Mutations in a minibinder against an HNH endonuclease

The target was an HNH endonuclease from a marine sediment metagenome, possibly one domain of it.

Target sequence: MIETIEKKICSGCSIAKFVSEFCKDRSTKDGLRACCRECAAAYRRKYYKNNREGELLYREEYYRENRGEILRKQIGRDKEYYAKHQEKILCRCKEYRGTCRGHLKQIFNNIKKRVANPVGRNACYKGIQNRFKSSDDFVDYVINELKVDPRGLQIDRIDNDGHYEKGNIRFVTCKENCNNRGR

Starting binder sequence: MKEYTIQEIRELFSKAFDIPLEDIPEDRVKQEPPTKNKDGSINTTFLLGLPPRDSPNILLRLIILQ

The predicted pose of the binder on its target:
Amino acid sequence: MIETIEKKICSGCSIAKFVSEFCKDRSTKDGLRACCRECAAAYRRKYYKNNREGELLYREEYYRENRGEILRKQIGRDKEYYAKHQEKILCRCKEYRGTCRGHLKQIFNNIKKRVANPVGRNACYKGIQNRFKSSDDFVDYVINELKVDPRGLQIDRIDNDGHYEKGNIRFVTCKENCNNRGR
Amino acid sequence: MKEYTIQEIRELFSKAFDIPLEDIPEDRVKQEPPTKNKDGSINTTFLLGLPPRDSPNILLRLIILQ
């Protein structure tokens, strides 16, 4: 079962809102109006603001909003429910970063940073290239060819004067990496 | 008709769902092919999928209209 949380960016206010905050519209591919309920209400208020009859129509809409008090209480409970889901989402994101694949993506990004800006602590990477085509290429190599779980290990170049590339990468303990540290 | 980069998609999810950008995995986001509504506007949907260890997947869907 997939738990799906869906938001749409309102064309009126540009804020991402839950789909329950949009009126339905069967003529669109997503079945939703372009603007959220709040923007629609604001437009009605502005449209009627500048005349006597407009003030009466605004008051009539106010009574309609009061008849919608059950909906407002449901939206309030739904917002609390979605806040709890957001906490779960944050936990899942952090957990994924700790998985084998997630950890390798982080390592790949660190390699890119090292070779792109070899200054300070990274000065030893001057002239070193990242020769992996993509993070997916790197991850597939480590998992499918090296067959290594890198969690708890550090990436190391076999030849410290060589590039980050297939055949020149290994994963070692922190102790091993310190003992093998080059210039 | 706009194709979004992975970084742009990550930024959209970060803002829409209030997730720190560094916590949005690059390999878990994608853009679905855009569709055209009857009025000519373009509907684009983005997905962020989070795999479970012991529970159902979590899928975040973000819709924009252009």

All structures and outcomes here came from computation, not from measurement.

1. Glutamate in place of the binder's Ile58, on its last strand, was predicted to improve binding. Isoleucine had packed against target Lys88, Ile89 and Arg92; glutamate instead lay against target Thr4, with a backbone hydrogen bond. The acid may have suited the basic surroundings, although no salt bridge formed. This variant became the parent sequence.

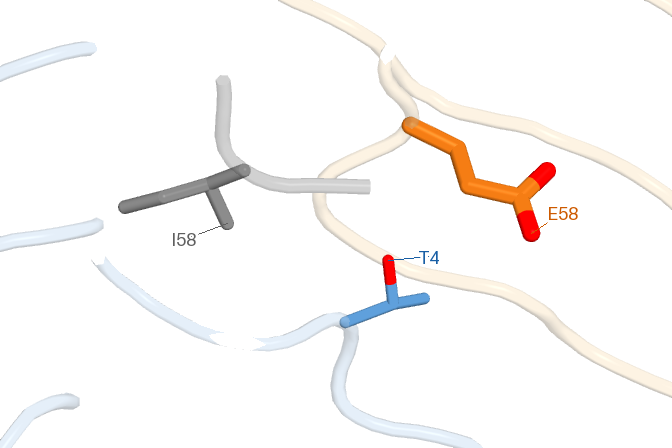
Glutamate in place of Ile58 beside target Thr4, with the old binder overlaid on the new pose (old side chain gray, new orange, target blue). These views use one predicted model apiece and draw its polar contacts as dashes; some don't hold up in repeat predictions, and the text doesn't count them.

2. Isoleucine in place of binder Asp23, leucine in place of Glu26 and asparagine in place of Leu65 were together predicted to impair binding severely. No reliable complex emerged. In its loop, Asp23 had touched target Leu90 and Lys94 and paired with Arg97. Glu26 had only grazed the target, while Leu65, ending the last strand, had met target Lys8 and Ala34.

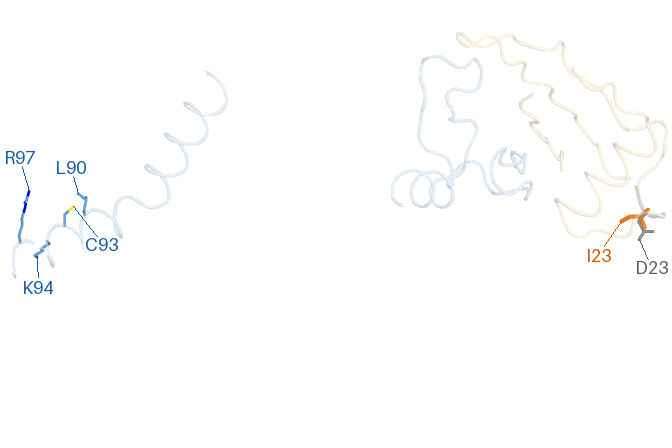
Isoleucine in place of Asp23, with target Leu90, Cys93, Lys94 and Arg97.

3. The next variant had arginine in place of binder Leu50, leucine in place of Glu58 and glutamine in place of Leu60. It was predicted to impair binding greatly, and its placement was uncertain. Leu50 had rested on target Arg92, Cys93 and Tyr96, and Leu60 on Ile5 and Ile89. Polar replacements plausibly disturbed that packing, though Glu58 was lost too.

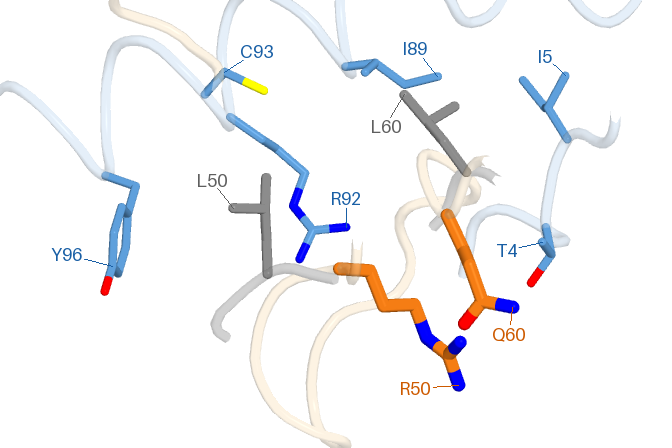
Glutamine in place of Leu60 and arginine in place of Leu50, overlaid on the earlier pose near target Ile5, Ile89, Arg92 and Tyr96.

4. On its own, isoleucine in place of binder Asp23 was predicted to impair binding sharply. The model found no dependable pose. Isoleucine could not form the salt bridge to target Arg97, which may have mattered in this parent sequence.

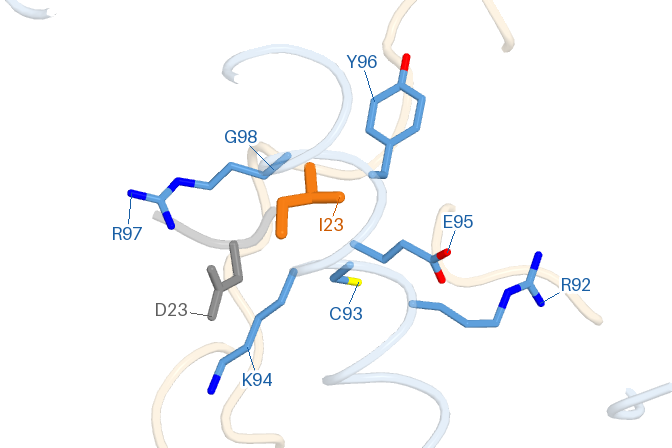
Isoleucine in place of Asp23, overlaid on the earlier pose near target Cys93, Lys94 and Arg97.

5. Aspartate in place of binder Glu58, with lysine in place of both Leu59 and Leu65, was predicted to impair binding heavily. Asp58 left target Thr4 for Met1, Ile2 and a salt bridge with Arg92. Lys59 kept the backbone bond to target Ile5, and Lys65 kept Ala34 but lost Lys8. Added positive charge may have suited this lysine-rich target strand poorly.

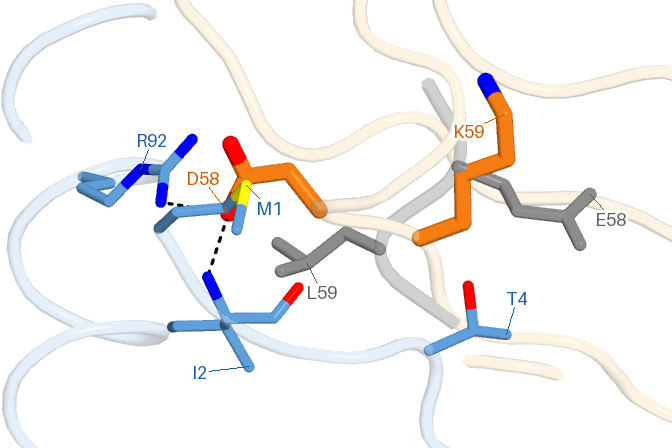
Aspartate in place of Glu58 and lysine in place of Leu59, with the old binder overlaid, near target Met1, Ile2, Thr4 and Arg92.

6. With tyrosine in place of binder Asp23, the prediction was for greatly impaired binding. The ring lay against target Lys94 and Arg97, but the salt bridge and the Leu90 contact disappeared. Aromatic packing apparently did not compensate.

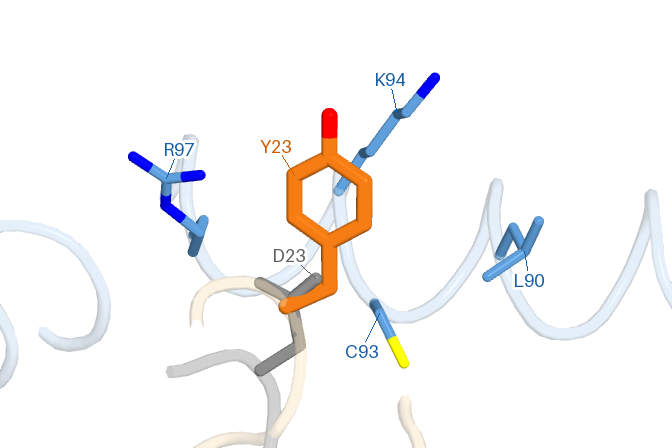
Tyrosine in place of Asp23, with target Leu90, Cys93, Lys94 and Arg97.

7. Glutamine in place of binder Arg61, glutamate in place of Ile63 and leucine in place of Ile64 were predicted to impair binding severely. The complex could not be modelled convincingly. Arg61 and Ile63 had paired through their backbones with target Ile5, Lys7 and Ile9, and Ile64 had packed on Ile9. The variant removed Arg61's salt bridge to target Glu6 and put an acid where Ile63 had touched Glu6 and Asp30, possibly causing repulsion.

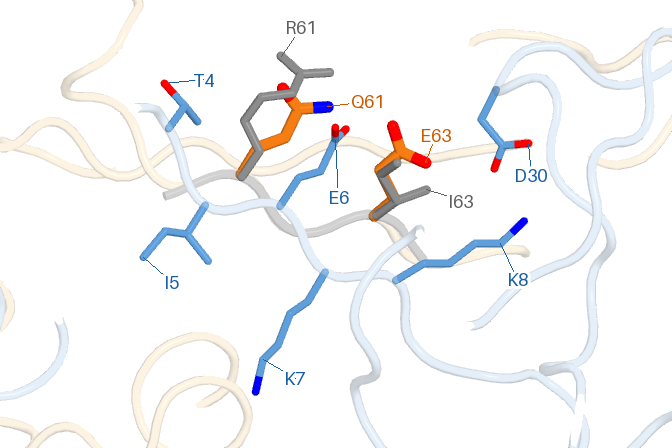
Glutamate in place of Ile63 and glutamine in place of Arg61, overlaid on the earlier pose near target Glu6, Lys8 and Asp30.

8. Asparagine in place of binder Asp18, lysine in place of Glu22 and glutamine in place of Ile64 were also predicted to impair binding greatly. No trustworthy pose resulted. Asp18 had only brushed target Gln86, and Glu22 had bonded to Arg97 through its backbone. Reversing charge near that arginine, or removing Ile64's hydrophobic contact with target Ile9, could have contributed.

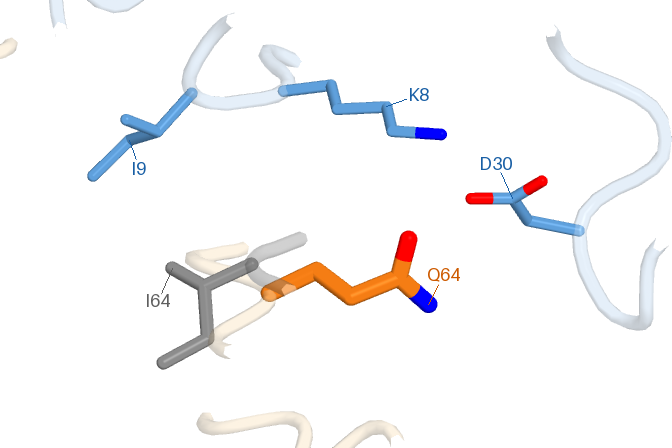
Glutamine in place of Ile64, overlaid on the earlier pose near target Lys8, Ile9 and Asp30.

9. A variant with tyrosine in place of binder Phe17, glutamine in place of Arg28 and glutamate in place of Leu65 was predicted to impair binding sharply. Its position remained unresolved. Phe17, on the first helix, had nestled against target Ile5, Lys7 and Tyr82, where a hydroxyl might fit badly. Arg28 had leaned on target Tyr96, however, and no mutation was isolated.

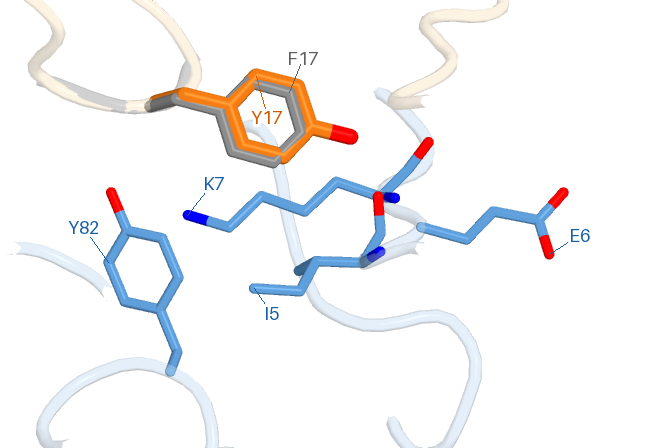
Tyrosine in place of Phe17, overlaid on the earlier pose near target Ile5, Lys7 and Tyr82.

10. Leucine in place of binder Phe17, arginine in place of Asp27 and proline in place of Leu60 were predicted to impair binding heavily, leaving no credible complex. The variant gave up Phe17's ring and the aspartate that had hydrogen-bonded to target Tyr96. Proline, lacking a backbone NH, probably also distorted the pairing strand.

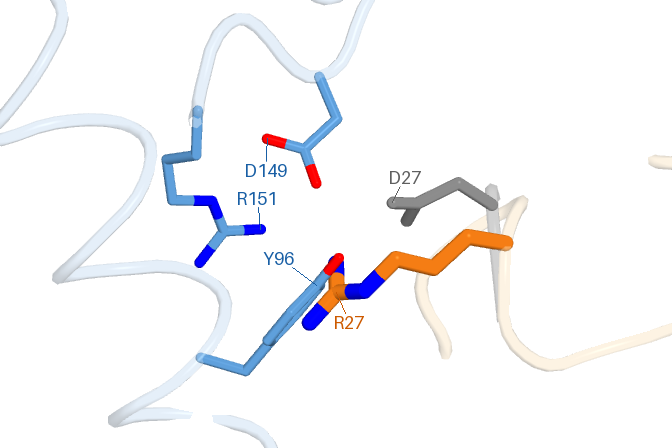
Arginine in place of Asp27, overlaid on the earlier pose near target Tyr96, Asp149 and Arg151.

11. Isoleucine in place of binder Asp23, alanine in place of Ser55 and asparagine in place of Leu65 were predicted to improve binding. Ile23 traded the Arg97 salt bridge for packing across target Leu90, Cys93 and Lys94, while binder Ile19 and Pro25 gained contacts with Leu90 and Cys93, respectively. Position 55, in a loop, made no lasting contact before or after, and Asn65 only skimmed the target. Ile23 had fared badly both alone and with Leu26 and Asn65, so the gain depended on the combination, for reasons the contacts did not reveal. All three mutations entered the parent sequence.

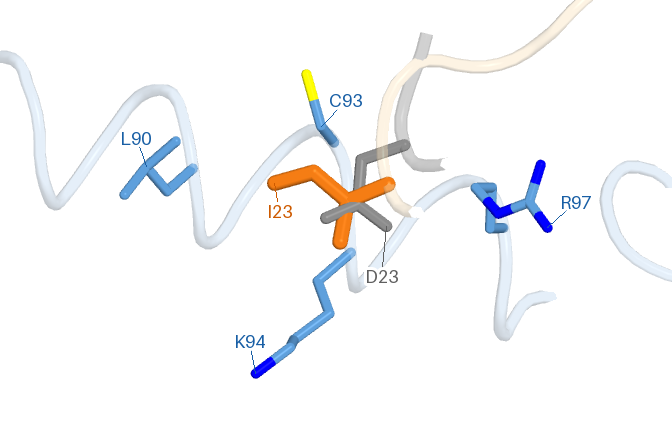
Isoleucine in place of Asp23, with target Leu90, Cys93, Lys94 and Arg97.

12. Alanine in place of binder Leu60 was predicted to impair binding severely. It still touched target Ile5 but no longer reached Ile89. This single mutation suggested that a sizeable hydrophobic side chain helped link the target's strand and helix.

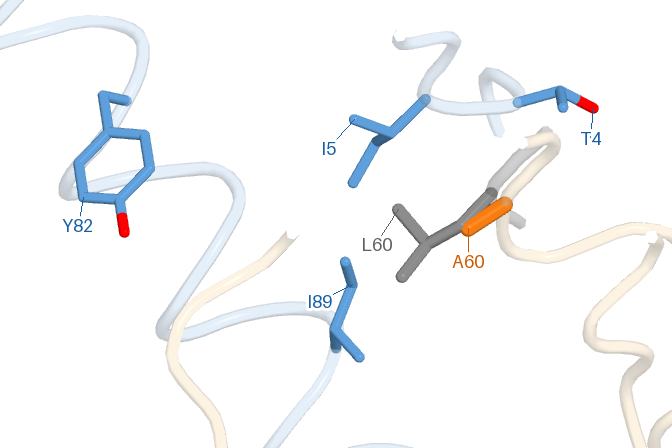
Alanine in place of Leu60, with target Thr4, Ile5, Tyr82 and Ile89.

13. Greatly impaired binding was predicted for leucine in place of binder Ile23, glutamine in place of Lys38 and tyrosine in place of Leu60. Leu23 retained target Lys94 but lost Leu90 and Cys93, hinting that shape mattered as well as hydrophobicity. Gln38 added a backbone bond to target Ser27, and Tyr60 kept both isoleucine contacts, but the mutations' effects could not be separated.

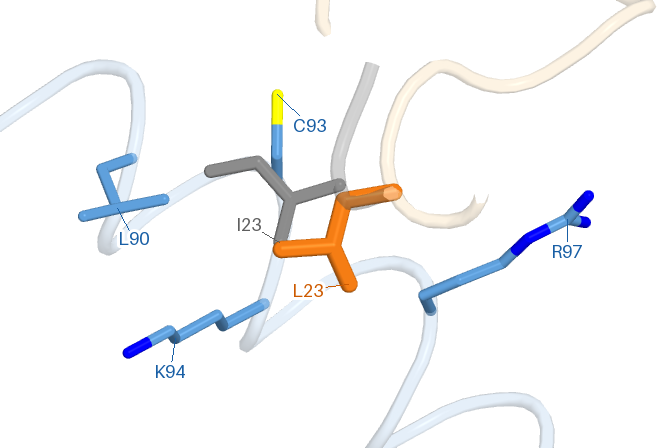
Leucine in place of Ile23, with target Leu90, Cys93, Lys94 and Arg97.

14. Tyrosine in place of both binder Pro25 and Leu50, with glycine in place of Leu59, was predicted to impair binding sharply. Tyr25 gained a hydrogen bond to target Arg97 but lost Cys93, and Tyr50 exchanged target Arg92 and Tyr96 for Ile89. Gly59 kept its backbone bond. Bulky rings may have crowded the helix contact, or glycine may have loosened the strand.

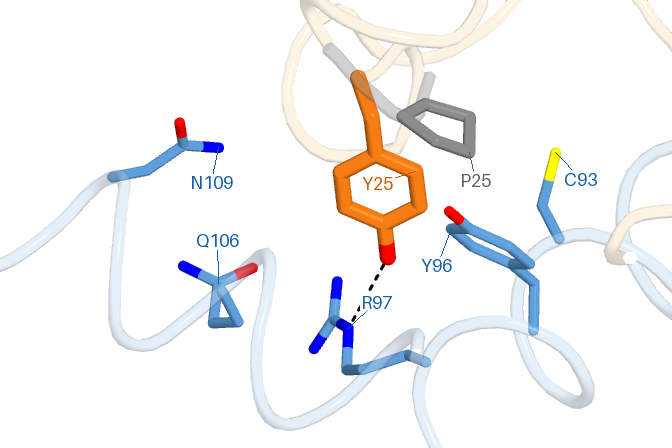
Tyrosine in place of Pro25, with target Cys93, Tyr96, Arg97, Gln106 and Asn109.

15. Arginine in place of binder Glu26 was enough for a prediction of heavily impaired binding. In this parent sequence, the loop glutamate had formed a salt bridge with target Arg97; arginine merely grazed Lys147. Neighbouring binder contacts, Glu22 with Arg97 and Pro25 with Cys93, also vanished. This basic patch appeared to favor an acid.

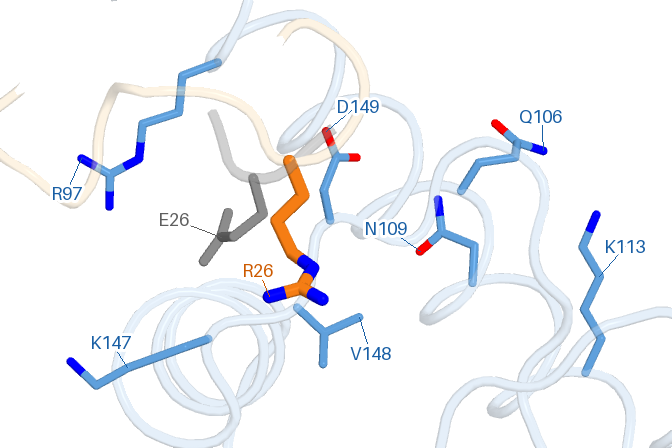
Arginine in place of Glu26, with target residues including Arg97, Lys113 and Lys147.

16. Aspartate in place of binder Asn37, proline in place of Lys38 and arginine in place of Ile63 were predicted to impair binding. Asp37 preserved the contacts with target Thr28 and Lys29, whereas Pro38 nearly lost Ser27. Arg63 kept the strand pairing and formed salt bridges with target Glu6 and Asp30, but binder Asn43 lost its hydrogen bond to Asp30. The new charge pairs did not yield a net gain.

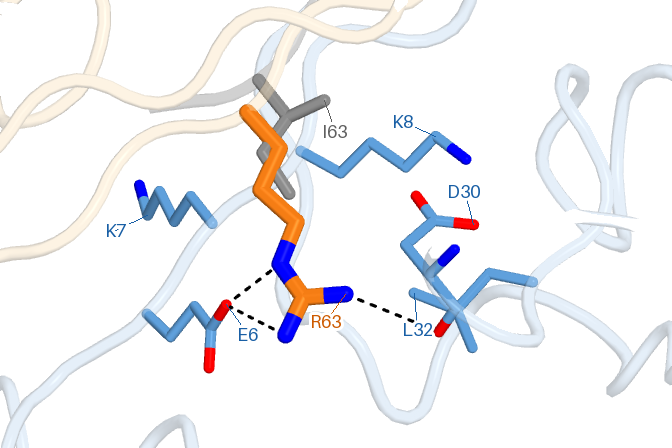
Arginine in place of Ile63, with target Glu6, Lys7, Lys8, Asp30 and Leu32.

17. Asparagine in place of binder Leu50, valine in place of Leu59 and arginine in place of Ile63 were predicted to impair binding severely. No stable placement was found. Arg63 had been compatible with a pose in the preceding variant, so suspicion fell partly on the small, polar Asn50, which replaced packing against target Arg92, Cys93 and Tyr96. Val59 could not be excluded.

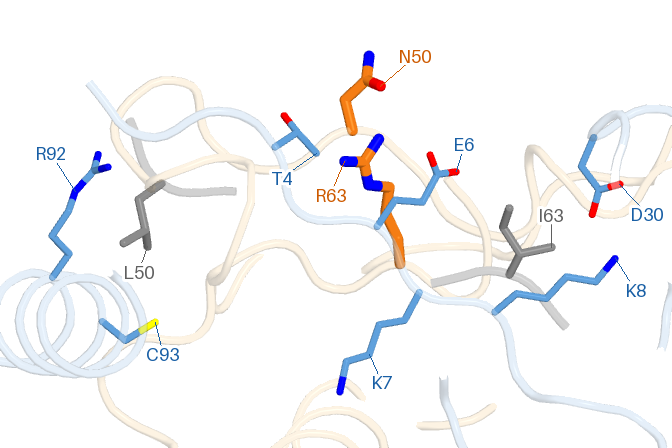
Arginine in place of Ile63 and asparagine in place of Leu50, overlaid on the earlier pose near target Glu6, Asp30, Arg92 and Cys93.

The best design was variant 11, carrying Ile23, Ala55, Glu58 and Asn65. Its interface was modelled with confidence, and it was predicted to improve binding greatly over the start.

Final binder sequence: MKEYTIQEIRELFSKAFDIPLEIIPEDRVKQEPPTKNKDGSINTTFLLGLPPRDAPNELLRLIINQ

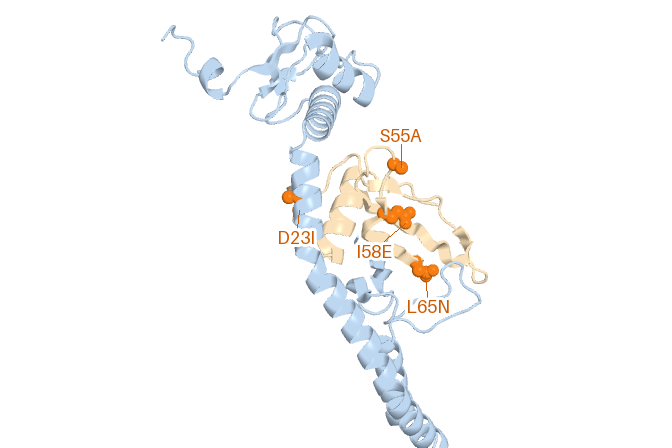
The final complex, with the target pale blue, the binder pale orange and side chains differing from the start as orange spheres.

Against this target, the predictions favored a binder strand, positions 59 to 63, paired with target Ile5 to Ile9 and preceded by Glu58. Leucine at binder position 60 spanned target Ile5 and Ile89, and alanine was a poor substitute. The best design also kept binder Arg61 for target Glu6, hydrophobic Ile63 and Ile64 along the strand, and aromatic Phe17 against target Lys7 and Tyr82, though these were only changed in combinations.

Along the target helix from Leu90 to Arg97, the predictions favored nonpolar packing from binder Ile23, Pro25 and Leu50, with acidic Glu26 facing Arg97 and Asp27 facing Tyr96 and Lys105. Ile23 was favored only alongside Ala55 and Asn65. They argued against a positive charge at binder position 26, tyrosine at 23 and a small side chain at 60, and, less directly, against polar residues at 50 and 60 or proline in the pairing strand.